Scientist: The target is a DUF1330 domain-containing protein from Micrococcales: MTDEITLCCLLWARPGRERDLTAYEDRVLELLADHGATVVERVIRDQPVDTTDQGSAASRTTGRAVDPAARTDDHPVEVQVYRFPDQGALERYLADPHRVALAAERDRVIRRTELFPVRPRPRADVLSRPNRRPFPAFTG

The starting design is a 73-residue minibinder: GPLFYVWEDGILFSFTAREDERGRLRPELLYYEVYKNGEAVKRKPDDEARRAFAEAFRRAEARVRAYVRARAQ

Predicted starting complex, target first:
């Protein structure tokens, strides 16, 4: 009946641009509705309170470089799940002139994006399990 | 249609992937897009794009393999 697709998007920020990435995504995701698409879920990595000040703390103490392993290069800043009515709608969104007009900001704040098709999995129906408590994230 | 996208360094790669009979993940680049003069311009793969895609795909390979295997089950 439907050619609906669900996609998962992983987004990595350029160093120091994590909040700017989120602000950019606030703008670009508004375009989804123009293509019949919706955000099913959006999660943003927790930021330490002094993440932006990490470099200034390091420069005050020793002048040595901040430990690269403390950066978030290996972990996305955001994970987003979208629903599109079909593949054509996704392709129109990717080429939307309003989205393309934001490309300079995207390039400034995003290091990399991966977009993958995914299959929605129904949540455990809490209403059909009257004596059960919610589990942790896995059900293994 | 294309199943996966990776954007890196101003280039969007659209590709498929499957596992061969030896368990090796085999990507196929379908097209890439660059943004030029306010437009997204799709292009057919060329040798330079395939080299850049190979680098971008390597960074996504484990996740793509997981998706391919999950869909095969």
């Amino acid at each position: 009946m439907t050619d609906e697709i669900t996609l998962c998007c992983l987004l990595w920020a350029r160093p120091g641009r994590e909040r700017d990435l989120t602000a950019y995504e606030d703008r670009v995701l508004e375009l989804l509705a123009d293509h019949g698409a919706t955000v099913v879920e959006r999660v943003i990595r927790d930021q330490p309170v002094d993440t932006t000040d990490q470099g200034s703390a390091a420069s005050r103490t020793t002048g040595r470089a901040v430990d690269p392993a403390a950066r978030t290069d290996d972990h996305p800043v955001e994970v987003q799940v979208y629903r599109f009515p079909d593949q054509g709608a996704l392709e129109r969104y990717l080429a939307d002139p309003h989205r393309v007009a934001l490309a300079a900001e995207r390039d400034r704040v995003i290091r990399r994006t991966e977009l993958f098709p995914v299959r929605p999995r129904p949540r455990a129906d809490v209403l059909s399990r009257p004596n059960r408590r919610p589990f942790p994230a896995f059900t293994g | 249609g294309p199943l996966f996208y990776v954007w890196e360094d101003g280039i969007l790669f659209s590709f498929t992937a499957r596992e061969d009979e030896r368990g090796r993940l085999r990507p196929e680049l379908l097209y890439y897009e660059v943004y030029k003069n306010g437009e997204a311009v799709k292009r057919k793969p060329d040798d330079e794009a395939r080299r850049a895609f190979a680098e971008a795909f390597r960074r996504a390979e484990a996740r793509v393999r997981a998706y391919v295997r999950a869909r095969a089950q």

Where does it sit?

Colleague: Its first strand pairs with the target's backbone at Thr113 and Leu115. On one side, its sheet meets the target's helices around Glu91 and Leu94; on the other, its helix covers target Trp12, Glu114 and Phe116. Every structure and effect on binding here comes from computation, not experiment.

Scientist: The first round gives the binder arginine in place of Leu3, arginine in place of Val41 and leucine in place of Arg71. Could you help me understand the effect on recognition?

Colleague: Leu3 and Arg71 only graze target Pro117 and Arg119, respectively, and Val41 has no lasting contact. Predicted recognition improves, making this the reference, the design that further mutations build on and are compared with. Arg3 lies against target Gln87 and forms a salt bridge with Glu91, while Leu71 covers target Pro117 and Val118. Both charge pairing and nonpolar packing may help, but their effects aren't separated.

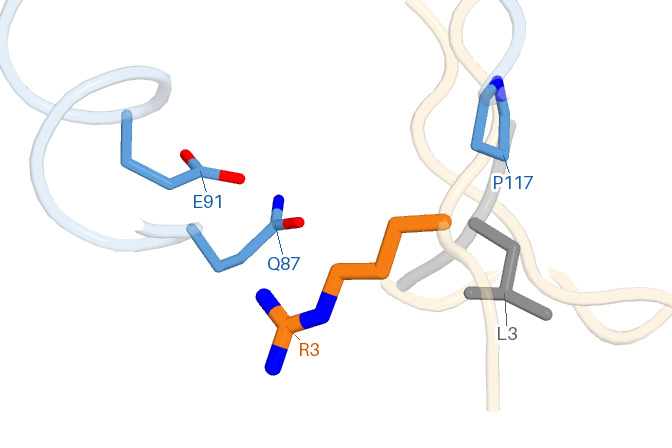
Arginine (orange) in place of binder Leu3 (gray), with target Gln87, Glu91 and Pro117 (blue). In every panel, a dashed line is a polar contact in that particular model; only those that persist from model to model count as bonds in the text.

Scientist: I'm worried phenylalanine in place of Tyr67 might wreck binding. Should I be?

Colleague: Tyr67, on the binder's helix, rests on target Phe116 and Val118. No, this is predicted to enhance binding, and it becomes the reference. The contacts are unchanged; perhaps this nonpolar patch prefers a ring without a hydroxyl.

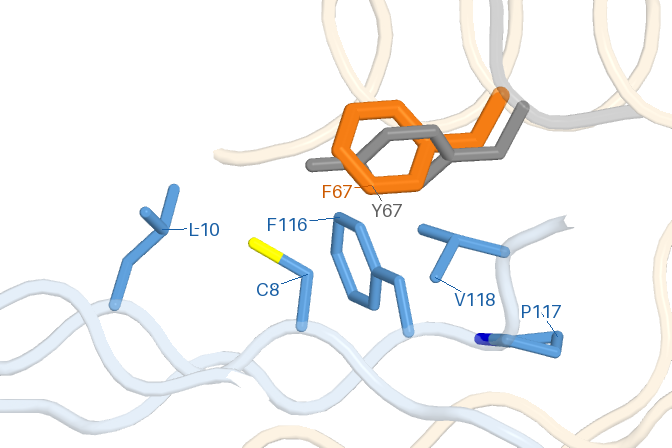
Phenylalanine in place of Tyr67, near target Leu10, Phe116 and Val118.

Scientist: Is glycine in place of Ala56 predicted to strengthen or weaken binding?

Colleague: The backbone of binder Ala56 hydrogen-bonds to target Arg112. Glycine is predicted to weaken binding. That bond survives, so the cost may come from glycine loosening the helix.

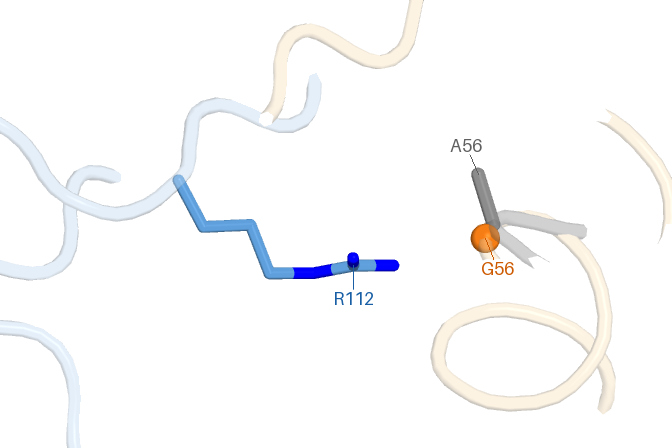
Glycine in place of Ala56, beside target Arg112.

Scientist: Evaluate glutamine in place of Trp7: better binder, worse or equivalent?

Colleague: Trp7, on the pairing strand, touches target Arg106, Asp107, Ile110 and Arg112. The prediction is equivalent, so the reference stays. Gln7 keeps only the Arg106 contact and the backbone bond to target Thr113, suggesting the large ring is dispensable.

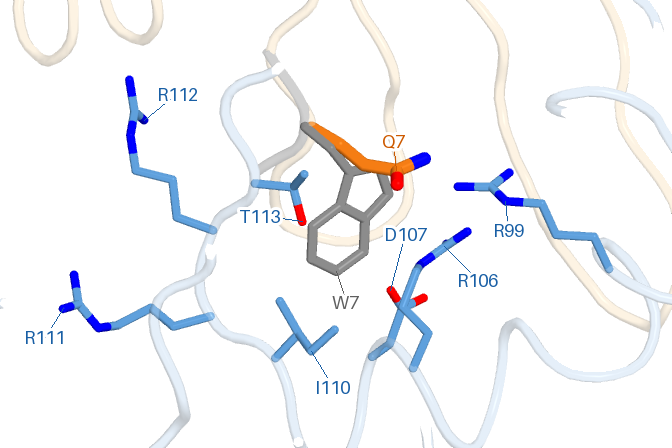
Glutamine in place of Trp7, near target Arg106, Ile110 and Thr113.

Scientist: How does recognition respond to arginine in place of Tyr35, glutamine in place of Arg59 and tryptophan in place of Phe67?

Colleague: Binder Tyr35 hydrogen-bonds to target Arg99 and the Leu94 backbone, and touches Val100 and Ala103. Arg59 sits near the target's like-charged Arg112, and Phe67 on its Phe116 and Val118. Modelled recognition suffers. Gln59 gains a hydrogen bond to Arg112 and Trp67 keeps both partners, but Arg35 retains only Ala103. Losing the tyrosine's bonds is a plausible cause, though not an isolated one.

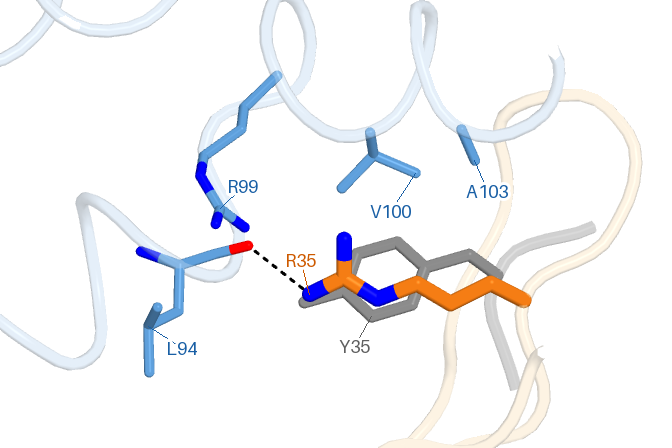
Arginine in place of Tyr35, with target Leu94, Arg99, Val100 and Ala103.

Scientist: Should I worry about arginine in place of Phe4, phenylalanine in place of Tyr5 and methionine in place of Arg63?

Colleague: Phe4 covers target Phe116 and Pro117. Tyr5 nestles against target Leu90, Leu94 and Leu115 and hydrogen-bonds to Gln87 and Glu91. Arg63 touches target Trp12 and forms a salt bridge with Glu114. Yes, predicted binding worsens greatly. The binder can't be placed reliably, so there are no new contacts to interpret.

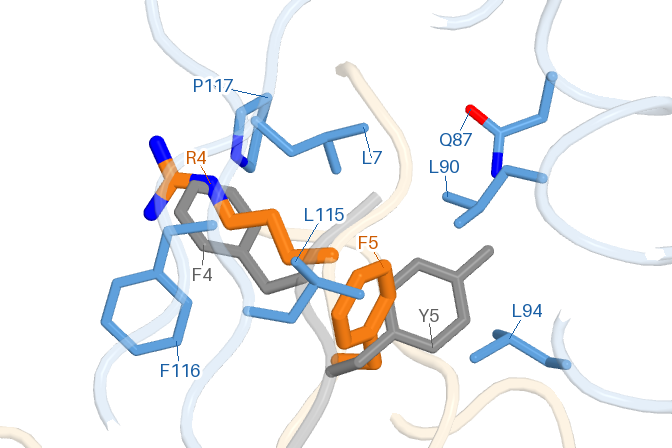
Phenylalanine in place of Tyr5 and arginine in place of Phe4, laid onto the earlier pose near target Gln87, Leu115 and Phe116.

Scientist: Does arginine in place of Glu28 strengthen or weaken binding?

Colleague: Glu28, on the binder's third strand, has no regular target partner. Neither; predicted binding stays about the same, and the reference stands. Arginine finds no partner either, which probably explains it.

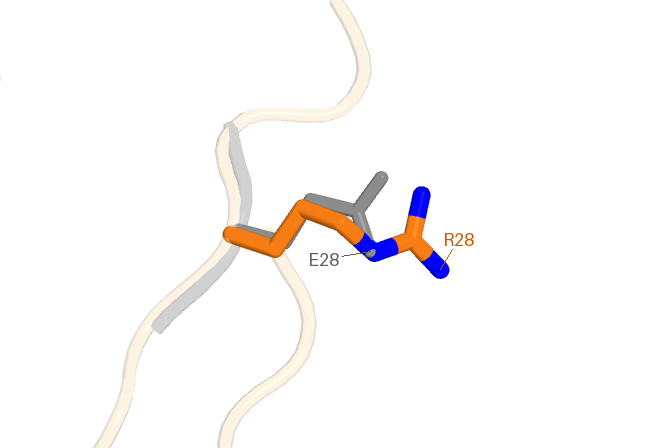
Arginine in place of Glu28, with no target residue close enough to show.

Scientist: What about methionine in place of Arg63 alone: better, worse or equivalent?

Colleague: Arg63 reaches from the binder's helix to target Trp12 and Glu114, despite the positive Arg112 nearby. A far worse binder is predicted. Methionine touches target Glu114 and Phe116 but cannot form the salt bridge, and binder Tyr35 loses target Leu94 and Val100. The charge pair seems to matter more than the substitute packing.

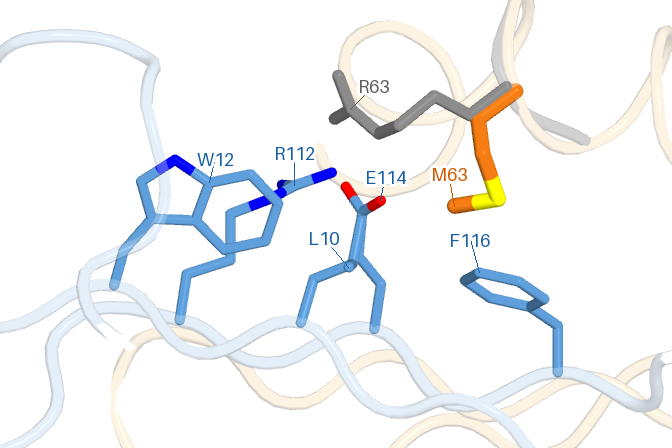
Methionine in place of Arg63, among target Trp12, Arg112, Glu114 and Phe116.

Scientist: I wonder how recognition changes with phenylalanine in place of Tyr5, aspartate in place of Trp7 and tryptophan in place of Tyr35.

Colleague: All three original rings meet the target's helices, around Leu90, Arg106 and Val100 respectively. Predicted recognition suffers badly, and no trustworthy bound arrangement emerges. Removing both tyrosine hydroxyls might contribute, but no single mutation can be blamed.

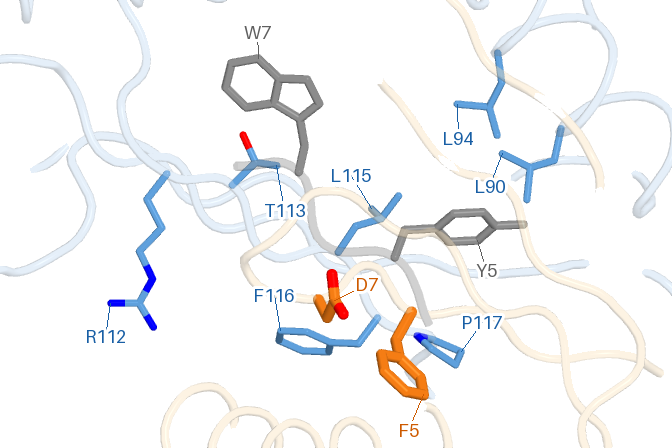
Phenylalanine in place of Tyr5 and aspartate in place of Trp7, with target Leu90, Leu94 and Thr113.

Scientist: Could arginine in place of Lys42 wreck binding?

Colleague: Lys42, on the binder's fourth strand, forms a salt bridge with target Glu91. No, it seems to leave predicted binding alone, and it isn't kept. Binder Tyr35 loses its bond to target Leu94, but arginine preserves the bridge, so either positive residue apparently serves.

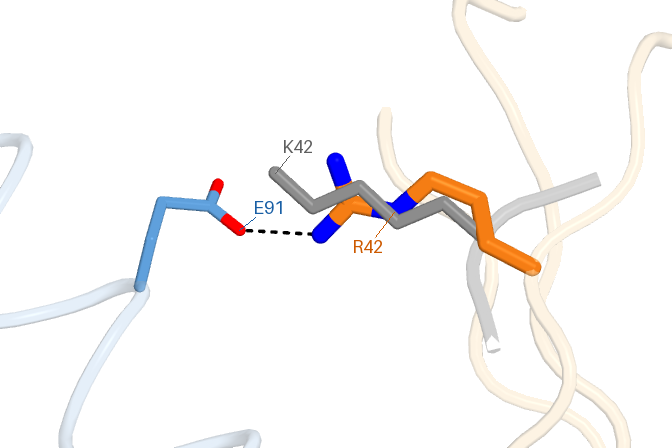
Arginine in place of Lys42, beside target Glu91.

Scientist: Would lysine in place of Ser14 strengthen or weaken binding?

Colleague: Ser14, on the binder's second strand, makes no persistent target contact. Lysine is predicted to weaken binding. It bridges to target Glu91, but binder Arg3 loses its own bridge there, and binder Pro2 and Val6 lose packing. The new charge may simply compete for an occupied partner.

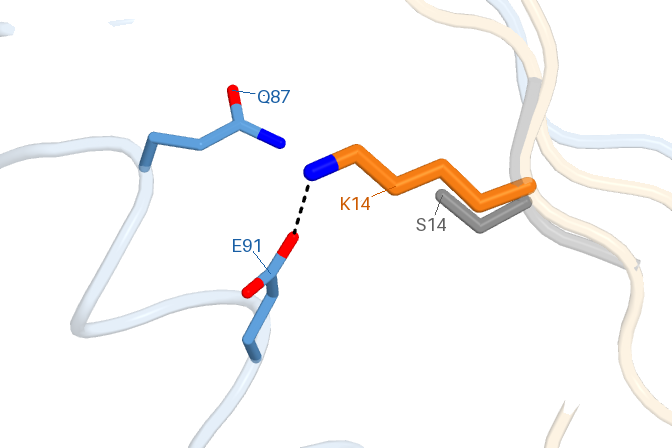
Lysine in place of Ser14, near target Gln87 and Glu91.

Scientist: Evaluate asparagine in place of Tyr5 with lysine in place of Arg63.

Colleague: Tyr5 has its target leucines plus Gln87 and Glu91, and Arg63 has target Trp12 and Glu114. The prediction is a worse binder. Asn5 holds only Leu115, while Lys63 keeps the salt bridge and trades Trp12 for target Leu10 and Phe116. The lost ring is a likely cost, though lysine may contribute.

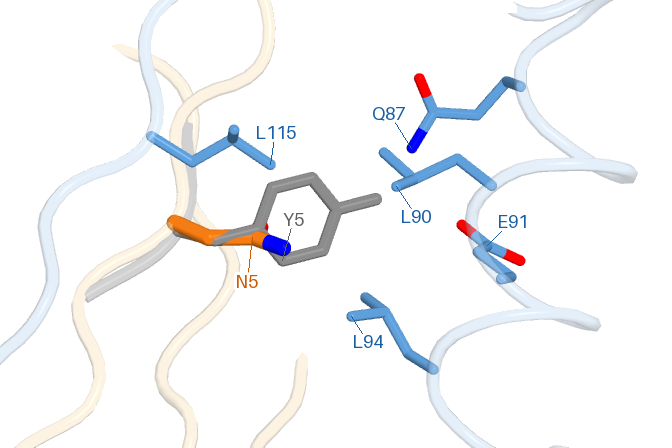
Asparagine in place of Tyr5, with target Gln87, Leu90, Leu94 and Leu115.

Scientist: What happens to recognition with glutamine in place of Trp7 plus isoleucine in place of Glu33?

Colleague: Trp7 lies around target Arg106 and Ile110, while Glu33, on the binder's third strand, has no stable contact. Predicted recognition improves, and this becomes the reference. Gln7 keeps its backbone bond, and Ile33 just brushes target Leu94. Binder Asp9 gains a salt bridge to target Arg14, binder Gly10 a backbone hydrogen bond to target Asp107, and binder Leu12 contact with Leu94, although binder Tyr5 and Lys42 lose their bonds to Glu91. Since glutamine alone is neutral, isoleucine or the combination seems responsible, perhaps by resettling the sheet.

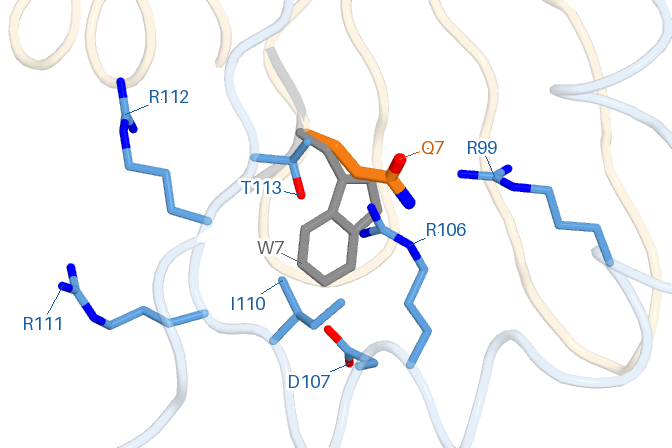
Glutamine in place of Trp7, with target Arg106, Asp107 and Thr113.

Scientist: Should histidine in place of Arg63 with aspartate in place of Val64 worry me?

Colleague: Arg63 now meets target Trp12, Glu114 and Phe116, and binder Val64 skims Phe116. Yes, binding is predicted to worsen sharply. His63 retains only Trp12, and the binder shifts, with Asp64 meeting target Phe135. Losing the bridge again fits, and an acid beside a nonpolar patch may add to the cost.

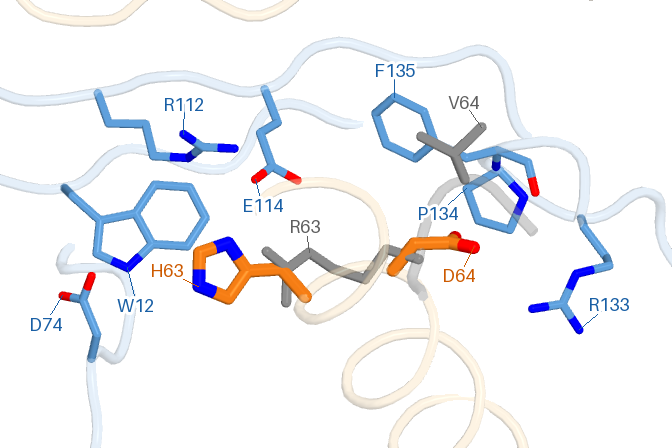
Histidine in place of Arg63 and aspartate in place of Val64, with the old binder laid onto the new pose near target Trp12, Glu114 and Phe135.

Scientist: Do tyrosine in place of Phe4, tyrosine in place of Gln7 and valine in place of Ser14 strengthen or weaken binding?

Colleague: Phe4 covers target Phe116 and Pro117, Gln7 pairs with target Thr113, and Ser14 lacks a partner. Neither; predicted binding stays about the same, so the reference holds. Tyr4 keeps both contacts and Val14 adds none. Tyr7 adds packing against target Arg106, Ile110 and Thr113, while binder Tyr35 loses its bond to target Arg99. Again, a ring at position 7 seems optional.

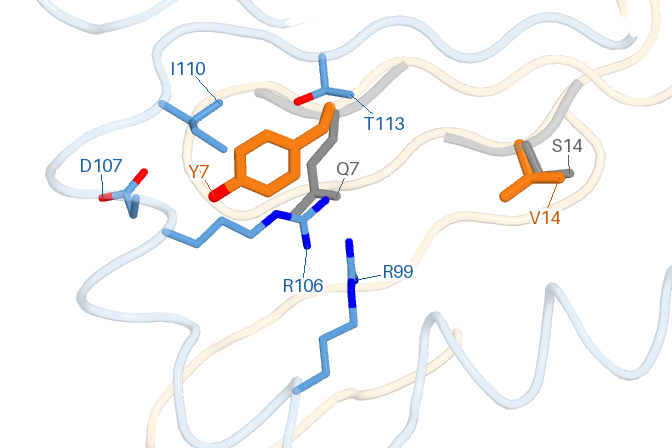
Tyrosine in place of Gln7 and valine in place of Ser14, with target Arg106, Ile110 and Thr113.

Scientist: Alanine in place of Val6 with tryptophan in place of Tyr31: better, worse or equivalent?

Colleague: Val6 lightly touches target Thr113 and Glu114, and Tyr31 hydrogen-bonds to target Glu91. Worse, by prediction. Ala6 keeps those faint contacts, while Trp31 leans on Glu91 without the bond. That loss, or alanine's lower preference for strands, could explain it.

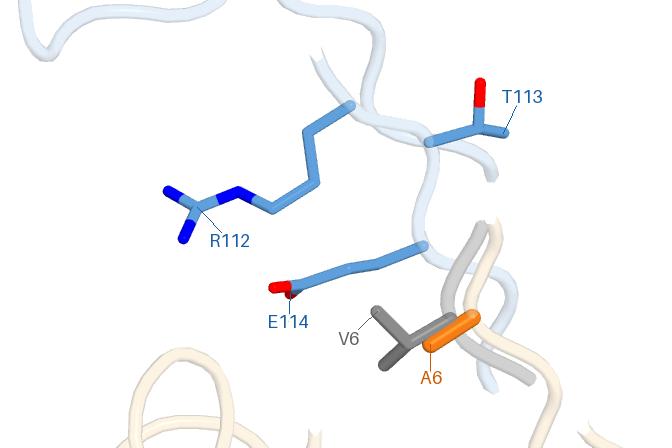
Alanine in place of Val6, beside target Arg112, Thr113 and Glu114.

Scientist: Help me understand how glycine in place of Phe4 and asparagine in place of Leu71 affect recognition.

Colleague: Both original residues rest on target Pro117, and Phe4 also on target Phe116. Computed recognition suffers. Gly4 scarcely reaches the target, and Asn71 makes a backbone hydrogen bond to target Arg119, which probably cannot repay the lost nonpolar packing.

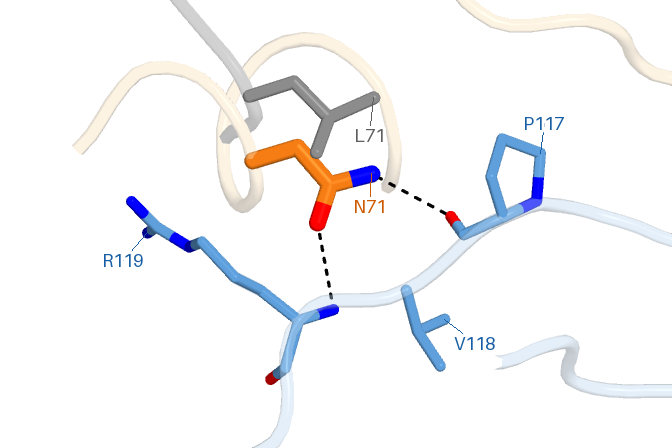
Asparagine in place of Leu71, near target Pro117, Val118 and Arg119.

Scientist: Which design comes out best overall?

Colleague: The one carrying Arg3, Gln7, Ile33, Arg41, Phe67 and Leu71, predicted to bind far better than the start, with a confidently modelled interface: GPRFYVQEDGILFSFTAREDERGRLRPELLYYIVYKNGEARKRKPDDEARRAFAEAFRRAEARVRAFVRALAQ

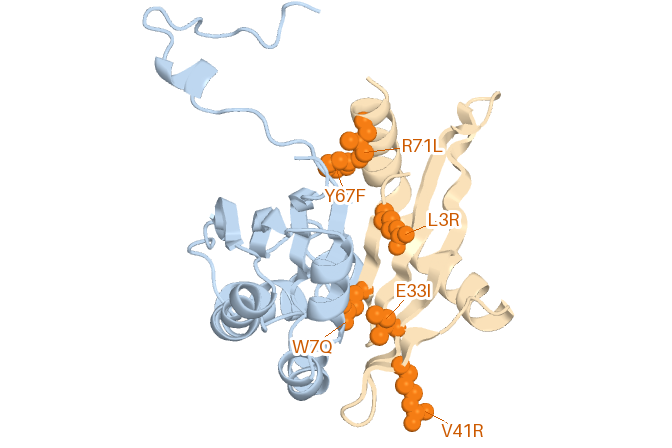
The final complex, with the target pale blue, the binder pale orange and side chains that differ from the start as orange spheres.

Scientist: So what does this target want from a binder?

Colleague: The predictions favor a strand paired with target Thr113 and Leu115 and, most clearly, arginine at binder position 63 facing target Glu114. They favor nonpolar cover for target Phe116, Pro117 and Val118: phenylalanine at 67 and, judging from combined mutations, an aromatic ring at 4 and leucine at 71. Toward the target's helices, combined mutations point to tyrosines at 5, 31 and 35 for their hydrogen bonds, arginine at 3 for target Glu91, and isoleucine at 33 alongside glutamine at 7.

They disfavor removing the charge at 63, putting glycine in the helix at 56, stripping the rings at 4, 5 or 35, and crowding target Glu91 with another positive charge from position 14.